Student: One residue stands out at this site: a tryptophan on a strand of the target, with acidic residues and a proline-containing loop nearby. The target is dihydroorotate dehydrogenase from an unclassified alphaproteobacterium, and the binder is a nanobody. The two sequences are these.
Target sequence: MPDNPQDKENVVLVYTTFPDSTSAKQVGGELVGQGIAACVNILPGMVSLYCWQGVPETGEEVVMIIKTRAGRVDDLVREVERRHPYETPAILTFAANGGSQAYIDWIRQMTSPKER
Starting binder: EVQLQASGGGFVQPGGSLRLSCAASGYLNSVKLVGWFRQAPGKEREFVSAILTLTDGSTYYADSVKGRFTISRDNSKNTVYLQMNSLRAEDTATYYCAPGKIGRGGLRHAEFDYWGQGTQVTVSS

In silico complex, binder last:
């Protein structure tokens, strides 16, 4: 489909990770407080499996799922990068195909650039 | 890059307390992580404590000092502190602070460079 002006109103989930819940809560709280995110979900106890310089390793981290609208995503990524304790944080975006209309409307309301 | 200078060492009796300072030459908020390390003669440098300094940061401690040492910061003075309580003879070492970076491998692969001169802590009766 070609770009639709309403595409900026669509809900986007942003996945990122943090070294601990304290740093996730602080950054997430700032994003919500500025209206860049409608809410964040912080999931501790994430186990990552990866190879580091050829050696298999495991680590523990915290996942943060950020709920926002597409029109806010560029600002959101920039603010997460600026505030993040990692030099190269994981930040991935996922467009929502749909959902509960009341919940979608709430996300749009909470991320509106309206006066306040 | 921000240069860090450790100070505040001295002689103390077992059970005593001492506060070390790690002063930054520039804005502390331009450094994402500050770590304290120590090295006794003939031993490898070992991790003591770290603090995330970009935000209201989390603190981390080696098991050997947990409960006895407290790391903190004062952004108005561009300084990180290490409060050492209940000191023991085995805490005797030269203490260093250094800025750290956390790449894509997470905190466990944080890198610390630009070691300055350390400050000597001696715990003896």
């Amino acid at each position: 489909m070609p770009d639709n002006p309403q595409d900026k109103e669509n809900v986007v989930l942003v996945y990122t990770t943090f070294p601990d819940s304290t740093s996730a809560k602080q950054v997430g709280g700032e994003l919500v407080g500025q209206g860049i995110a409608a809410c964040v979900n912080i999931l501790p106890g994430m186990v990552s499996l990866y190879c580091w310089q050829g050696v298999p390793e495991t680590g523990e981290e915290v996942v943060m799922i950020i709920k926002t609208r597409a029109g806010r995503v560029d600002d959101l990524v920039r603010e997460v990068e600026r505030r993040h304790p990692y030099e190269t944080p994981a930040i991935l975006t996922f467009a929502a195909n749909g959902g509960s209309q009341a919940y979608i409307d709430w996300i749009r309301q909470m991320t509106s650039p309206k006066e306040r | 890059e921000v240069q860090l200078q450790a100070s505040g060492g001295g002689f103390v009796q077992p059970g005593g307390s001492l506060r070390l300072s790690c002063a930054a030459s520039g804005y502390l908020n331009s450094v994402k992580l500050v770590g304290w390390f120590r090295q006794a003669p003939g031993k490898e440098r070992e991790f003591v404590s770290a603090i995330l300094t970009l935000t209201d940061g989390s603190t981390y401690y080696a098991d050997s000092v947990k409960g006895r040492f407290t790391i903190s910061r004062d952004n108005s003075k561009n300084t990180v502190y290490l409060q050492m309580n209940s000191l023991r003879a085995e805490d005797t070492a030269t203490y260093y602070c250094a800025p750290g970076k956390i790449g894509r491998g997470g905190l466990r692969h944080a890198e610390f460079d630009y070691w300055g001169q350390g400050t000597q802590v001696t715990v003896s009766s």
How does the starting binder sit on that tryptophan?

Tutor: It is the target's Trp52, and the binder's His109 lies against it. Numbers simply count along each chain, not by an antibody scheme. Structures and rankings here are both computed; nobody has measured any binding. The binder's third loop, residues 100 to 111, covers the target's Trp52, Glu57 and the 86–88 stretch. Its first loop brings Lys32 to the target's His84–Glu87, and its second loop, residues 52 to 58, faces the target's Asp20, Gln26 and Pro85.

Student: The opening round combines K32R + T55V + G105F + H109R. What do the old residues do?

Tutor: The binder's Lys32 hydrogen-bonds to the backbone of the target's His84 and Tyr86 and forms a salt bridge with Glu87. Thr55 rests on the target's Gln26, Gly105 is only near Tyr50 and Trp52, and His109 contacts Trp52 and hydrogen-bonds to Glu57. The combination ranks better than the start and becomes the template. Arg32 keeps the backbone bonds, Val55 moves to the target's Pro85, and Phe105 gains a backbone-to-backbone bond with Thr88. Arg109 touches the target's Tyr50 and Trp52 and forms a salt bridge with Glu57. That pairing of opposite charges probably helps, but four substitutions share the credit.

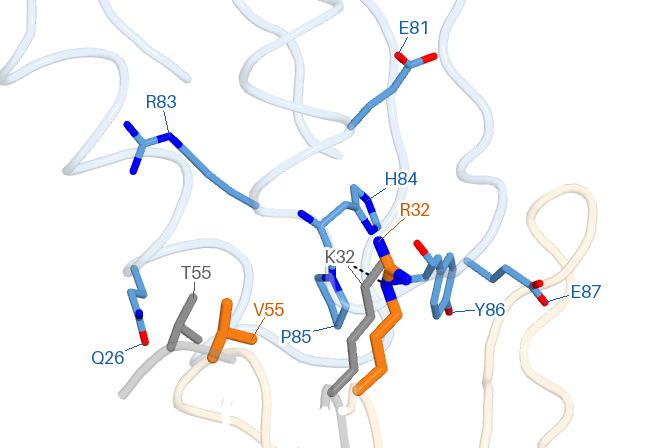
K32R and T55V in the binder, beside the target's Gln26, Arg83, Pro85 and Glu87; old side chains are gray, new ones orange and target residues blue. These views use one predicted model apiece and draw its polar contacts as dashes; a bond that most other predictions lack is treated as absent in the text.

Student: Next is E111P, at the far end of the third loop.

Tutor: The binder's Glu111 only comes near the target's Trp52. This single substitution ranks far worse, so the template stays. The model no longer places Pro111 with confidence. Contacts don't explain so large a drop; proline's stiff backbone may disturb the loop.

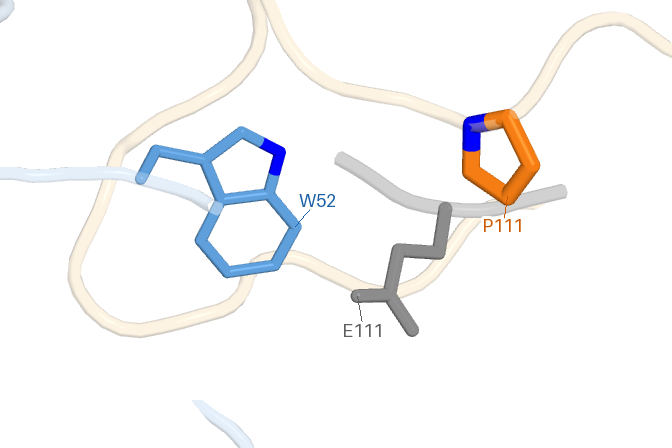
E111P in the binder, near the target's Trp52.

Student: And G103W, in the middle of that loop?

Tutor: Gly103 has no side chain to offer, but its backbone bonds to the backbone of the target's Thr88. On its own, G103W is predicted to strengthen binding, and it joins the template. Trp103 keeps that bond and now lies against the target's Glu87 and Thr88. The likely gain is the broad surface of a large aromatic side chain where there was none, even though Phe105 and Gly106 lose their backbone bonds to Thr88.

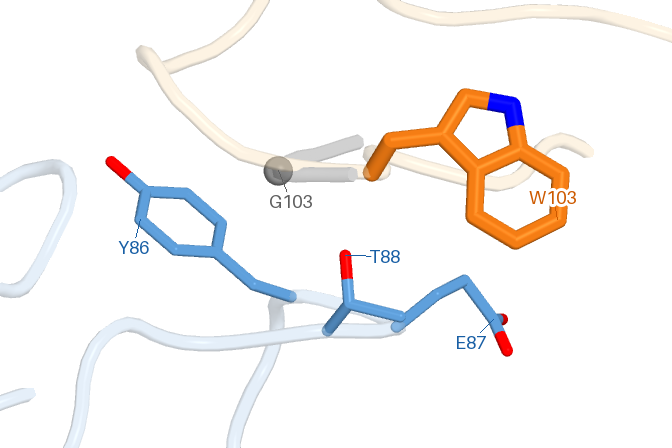
G103W in the binder, with the target's Tyr86, Glu87 and Thr88.

Student: The following round pairs S58V + I102M.

Tutor: The binder's Ser58 touches the target's Asp20 and bonds to it through its backbone. Ile102 sits on the target's Tyr86 and shares a backbone-to-backbone bond with Glu87. The pair ranks higher, and the template takes both. Val58 gives up its hydrogen bond but covers the target's Asp20 and Thr22; Met102 keeps its earlier contacts and adds Pro19. More nonpolar contact is a plausible reason, though the two effects can't be separated.

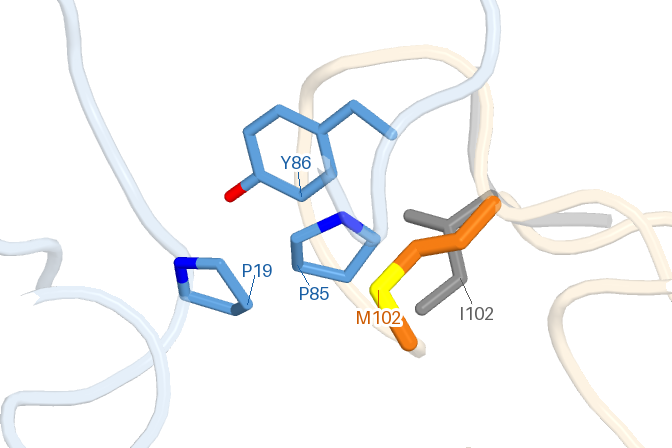
I102M in the binder, with the target's Pro19, Pro85 and Tyr86.

Student: Now D56T + R104M + R108E, which removes three charged residues and adds one.

Tutor: Asp56 bonds through its backbone to the target's Gln26. Arg104 lies on the target's Tyr86 and hydrogen-bonds to Thr88, while Arg108 is merely near Tyr50 and Glu57. Together the substitutions rank better, and the template carries all three forward. Thr56 keeps the backbone bond and adds a side-chain one to the target's Gln26. Met104 settles against Trp52 and Thr88, and Glu108 has no steady contact. Nonpolar methionine probably suits the tryptophan, but no substitution here is tested alone.

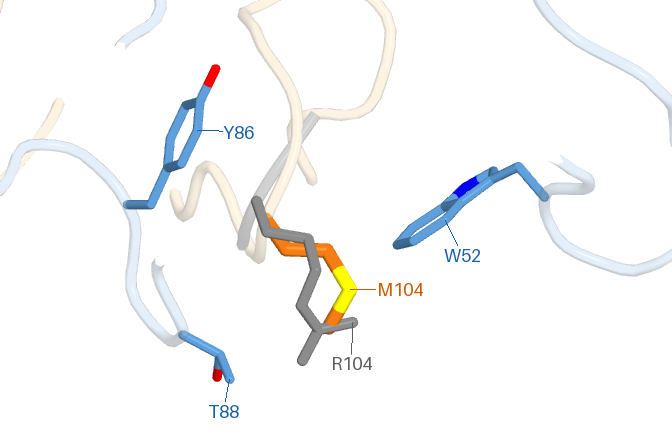
R104M in the binder, with the target's Trp52, Tyr86 and Thr88.

Student: What about G106R + R109K?

Tutor: Gly106 makes a backbone bond to the target's Tyr86. Arg109 spans Tyr50, Trp52 and Glu57, with a salt bridge to the last. The pair is predicted to weaken binding, and the template is unchanged. Arg106 does gain the target's Pro19 and Glu61 and bonds to the backbone of Glu60. Lys109 keeps the salt bridge but loses Tyr50, and Trp103 comes off Trp52. Perhaps lysine's slimmer end covers the aromatic pair less well.

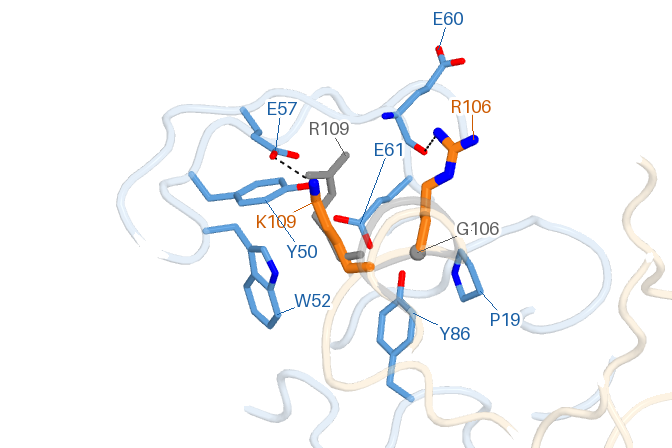
G106R and R109K in the binder, with the target's Pro19, Tyr50, Trp52, Glu57 and Glu61.

Student: Then R32G + V55T, one in each of the first two loops.

Tutor: The binder's Arg32 hydrogen-bonds to the backbone of the target's Glu81, His84 and Tyr86 and lies on Glu87. Val55 rests on Ser23 and Gln26. The round ranks far lower, so neither substitution is kept. Gly32 has no steady contact, and Thr55 is only near the target's Arg83. Losing arginine's long, charged side chain is a likely cause, though V55T may contribute.

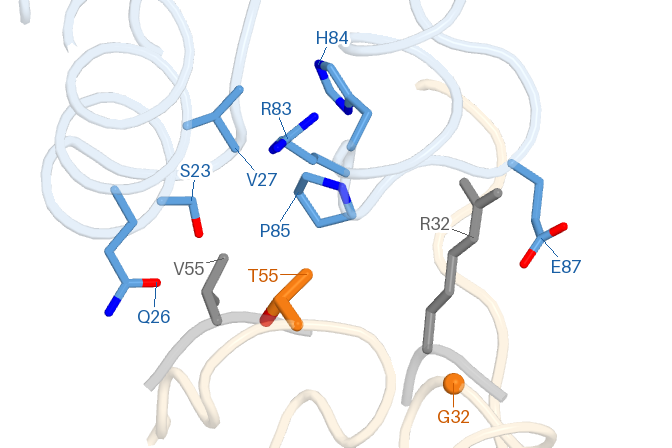
R32G and V55T in the binder, with the target's Ser23, Gln26, His84, Pro85 and Glu87.

Student: G100K stands alone, at the start of the third loop.

Tutor: Gly100 has no steady contact with the target. Even so, the substitution ranks far worse, and the template stands. Lys100 isn't placed with confidence. The contacts offer no explanation; the loop may need glycine's small size or flexibility here.

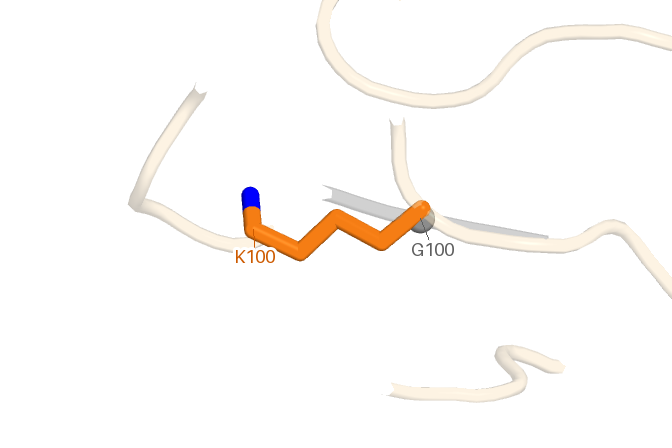
G100K in the binder, laid onto the earlier design's pose, with no target residue close enough to be drawn.

Student: Here is a bigger set: L52G + W103F + F105L + G106M.

Tutor: Leu52 sits on the target's Pro85. Trp103 touches Trp52 and Glu87, with backbone bonds to Glu87 and Thr88. Phe105 covers Tyr50 and Trp52, and Gly106 bonds through its backbone to Tyr86. The set is predicted to weaken binding greatly, and the template remains. None of the four new residues is placed confidently. Three of the substitutions shrink nonpolar side chains, which may cost contact, but no single one can be blamed.

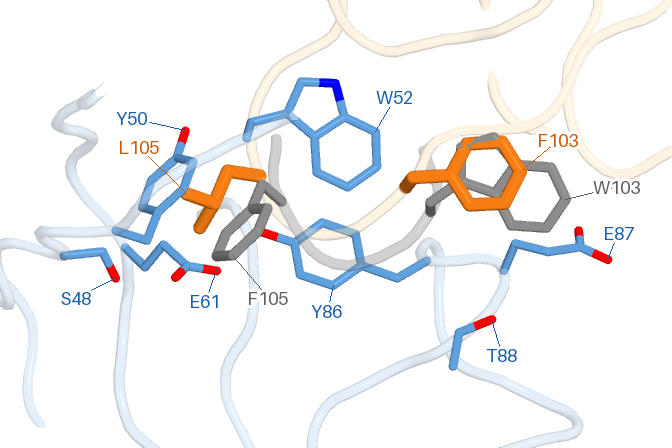
W103F and F105L in the binder, with the target's Tyr50, Trp52, Glu87 and Thr88.

Student: L52V + V55M + T56N stays within the second loop.

Tutor: Here Leu52 holds the target's Pro85, Val55 holds Ser23 and Gln26, and Thr56 makes two hydrogen bonds to Gln26. The trio ranks far worse and is dropped. Val52 still touches Pro85, and Met55 reaches the target's Gln26 and Arg83. Asn56, however, is only near Gln26, with both bonds gone. Asparagine is polar too, so polarity alone doesn't secure those bonds; their loss may matter, but the round doesn't isolate it.

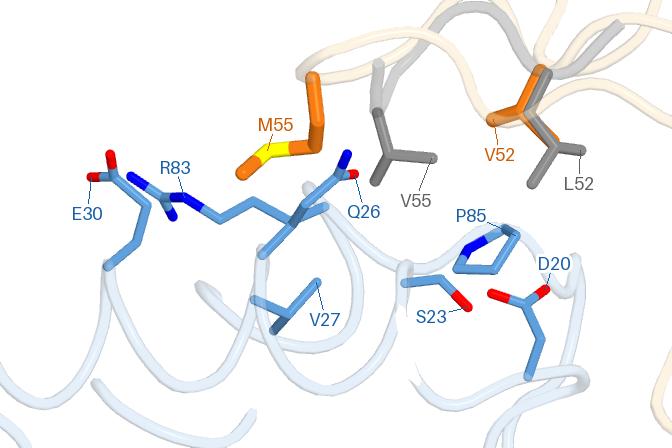
L52V and V55M in the binder, with the target's Ser23, Gln26, Arg83 and Pro85.

Student: Then comes T56I + V58L + G100K.

Tutor: Thr56 has its two bonds to the target's Gln26, Val58 covers Asp20 and Thr22, and Gly100 touches nothing steadily. This ranks far lower, and the template doesn't change. No new residue is placed with confidence. G100K alone already ranks far worse, so it may account for the result, leaving T56I and V58L unjudged.

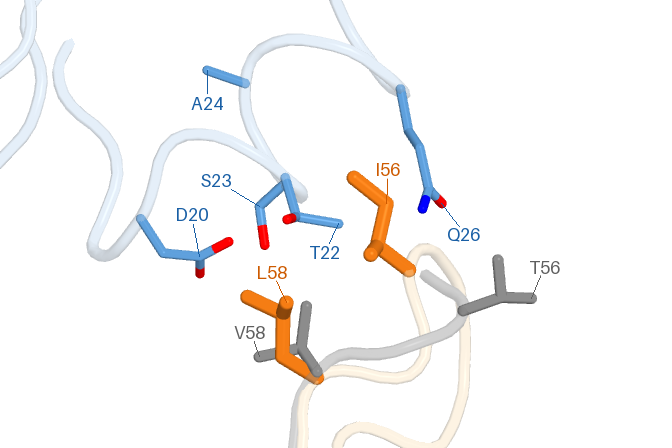
T56I and V58L in the binder, laid onto the earlier design's pose, with the target's Asp20, Thr22, Ser23 and Gln26.

Student: How about R32F + R109H + E111V?

Tutor: Arg32 and Arg109 hold the contacts already described, and Glu111 is only near the target's Trp52 and Gln53. The round ranks far worse; all three are left out. Phe32 touches the target's Pro85, Tyr86 and Glu87 but can't replace arginine's hydrogen bonds. His109 bonds to Tyr50, Trp52 and Glu57, yet the salt bridge is gone. Val111 has no steady contact. Loss of positive charge at two positions is a reasonable suspect.

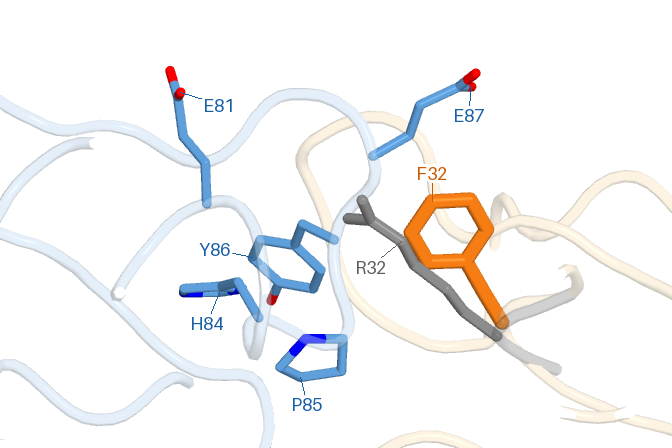
R32F in the binder, with the target's Glu81, His84, Pro85, Tyr86 and Glu87.

Student: L52I + K101L looks gentler, at least for the leucine.

Tutor: Leu52 rests on the target's Pro85, and Lys101 lies along Glu87. The pair nevertheless ranks far worse, and the template holds. Neither new residue is confidently placed. Isoleucine matches leucine in size and polarity, so losing lysine's positive charge beside the target's Glu87 may matter more, but that remains a guess.

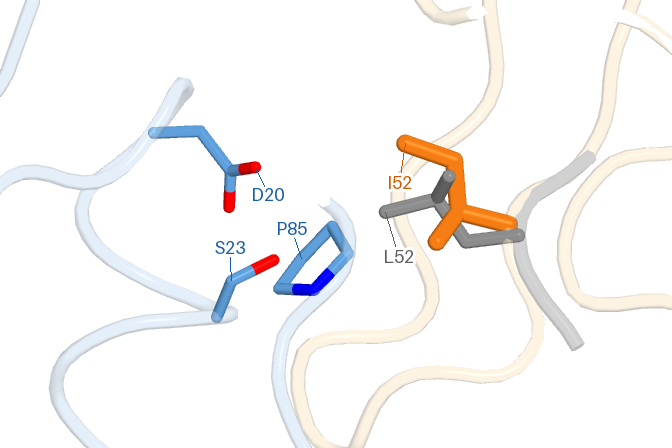
L52I in the binder, laid onto the earlier design's pose, with the target's Asp20, Ser23 and Pro85.

Student: L54Q + F105L?

Tutor: Leu54 is only near the target's Arg82, Arg83 and His84, while Phe105 covers Tyr50 and Trp52. The pair is predicted to weaken binding by a large margin, so the template keeps both old residues. Gln54 stays loosely near the two arginines. Leu105 touches the target's Tyr50, Gly59 and Glu61 but loses Trp52. Leucine has no aromatic ring to set against that tryptophan, a likely part of the loss.

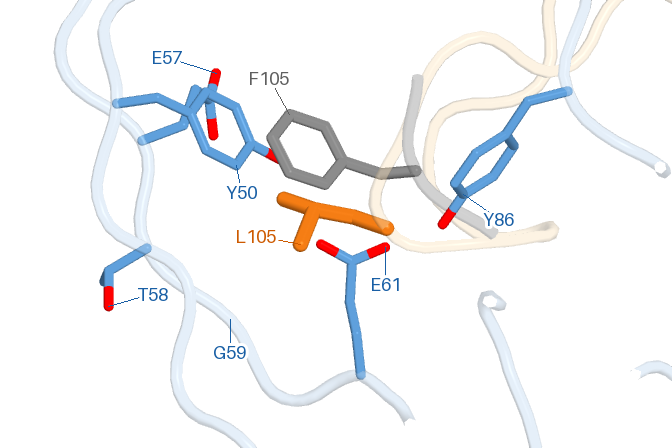
F105L in the binder, with the old binder laid onto the new pose, beside the target's Tyr50, Gly59, Glu61 and Tyr86.

Student: And F105E by itself?

Tutor: Phe105 again starts on the target's Tyr50 and Trp52. The substitution ranks far worse, and the template stays. Glu105 still touches both residues, so contact alone isn't enough. A negative charge probably suits this aromatic surface poorly.

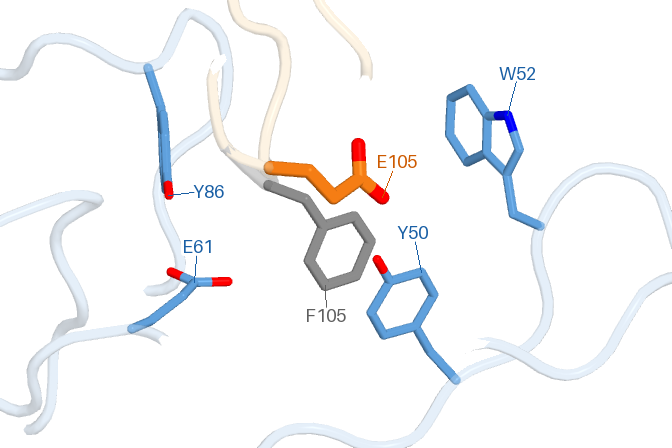
F105E in the binder, with the target's Tyr50, Trp52, Glu61 and Tyr86.

Student: Which design is the overall best, then?

Tutor: It is the template left by D56T + R104M + R108E, which no later round improves on. It ranks far higher than the start, with moderate confidence in its modelled interface.
Best binder: EVQLQASGGGFVQPGGSLRLSCAASGYLNSVRLVGWFRQAPGKEREFVSAILTLVTGVTYYADSVKGRFTISRDNSKNTVYLQMNSLRAEDTATYYCAPGKMWMFGLERAEFDYWGQGTQVTVSS

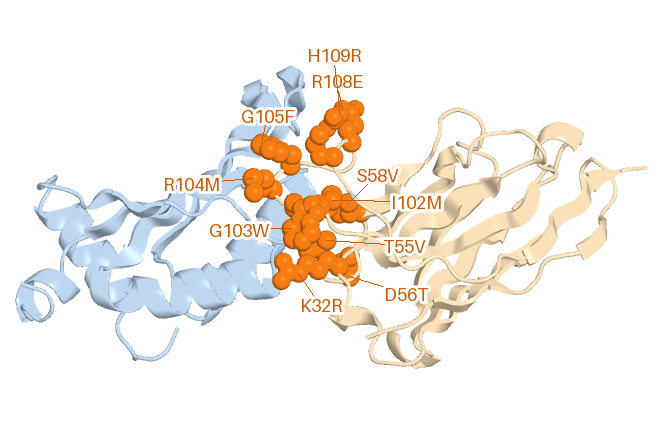
The whole final complex, with the target in pale blue, the binder in pale orange and the side chains that differ from the start as orange spheres.

Student: What does this target want from a binder?

Tutor: The predictions favor a large aromatic side chain at binder position 103, against the target's Trp52 and Glu87, and phenylalanine at 105, over Tyr50 and Trp52. Glutamate at 105 fails alone, and leucine fails in two combinations. They also favor arginine at 109, facing the target's Glu57, and at 32, reaching the backbone around His84 and Tyr86; the replacements tried at both rank lower, though always in company.

Around these, the favored side chains are nonpolar: leucine at 52 by the target's Pro85, valine at 55 and 58 near Ser23 and Asp20, and methionine at 102 and 104. Threonine at 56 suits the target's Gln26, and lysine at 101 suits Glu87. The evidence for these comes only from combined substitutions, so it is weaker.

Finally, avoid lysine at 100 and proline at 111. Each ranks far worse alone, although the residue it replaces has little or no contact with the target. Positions that shape a loop can matter as much as those that touch.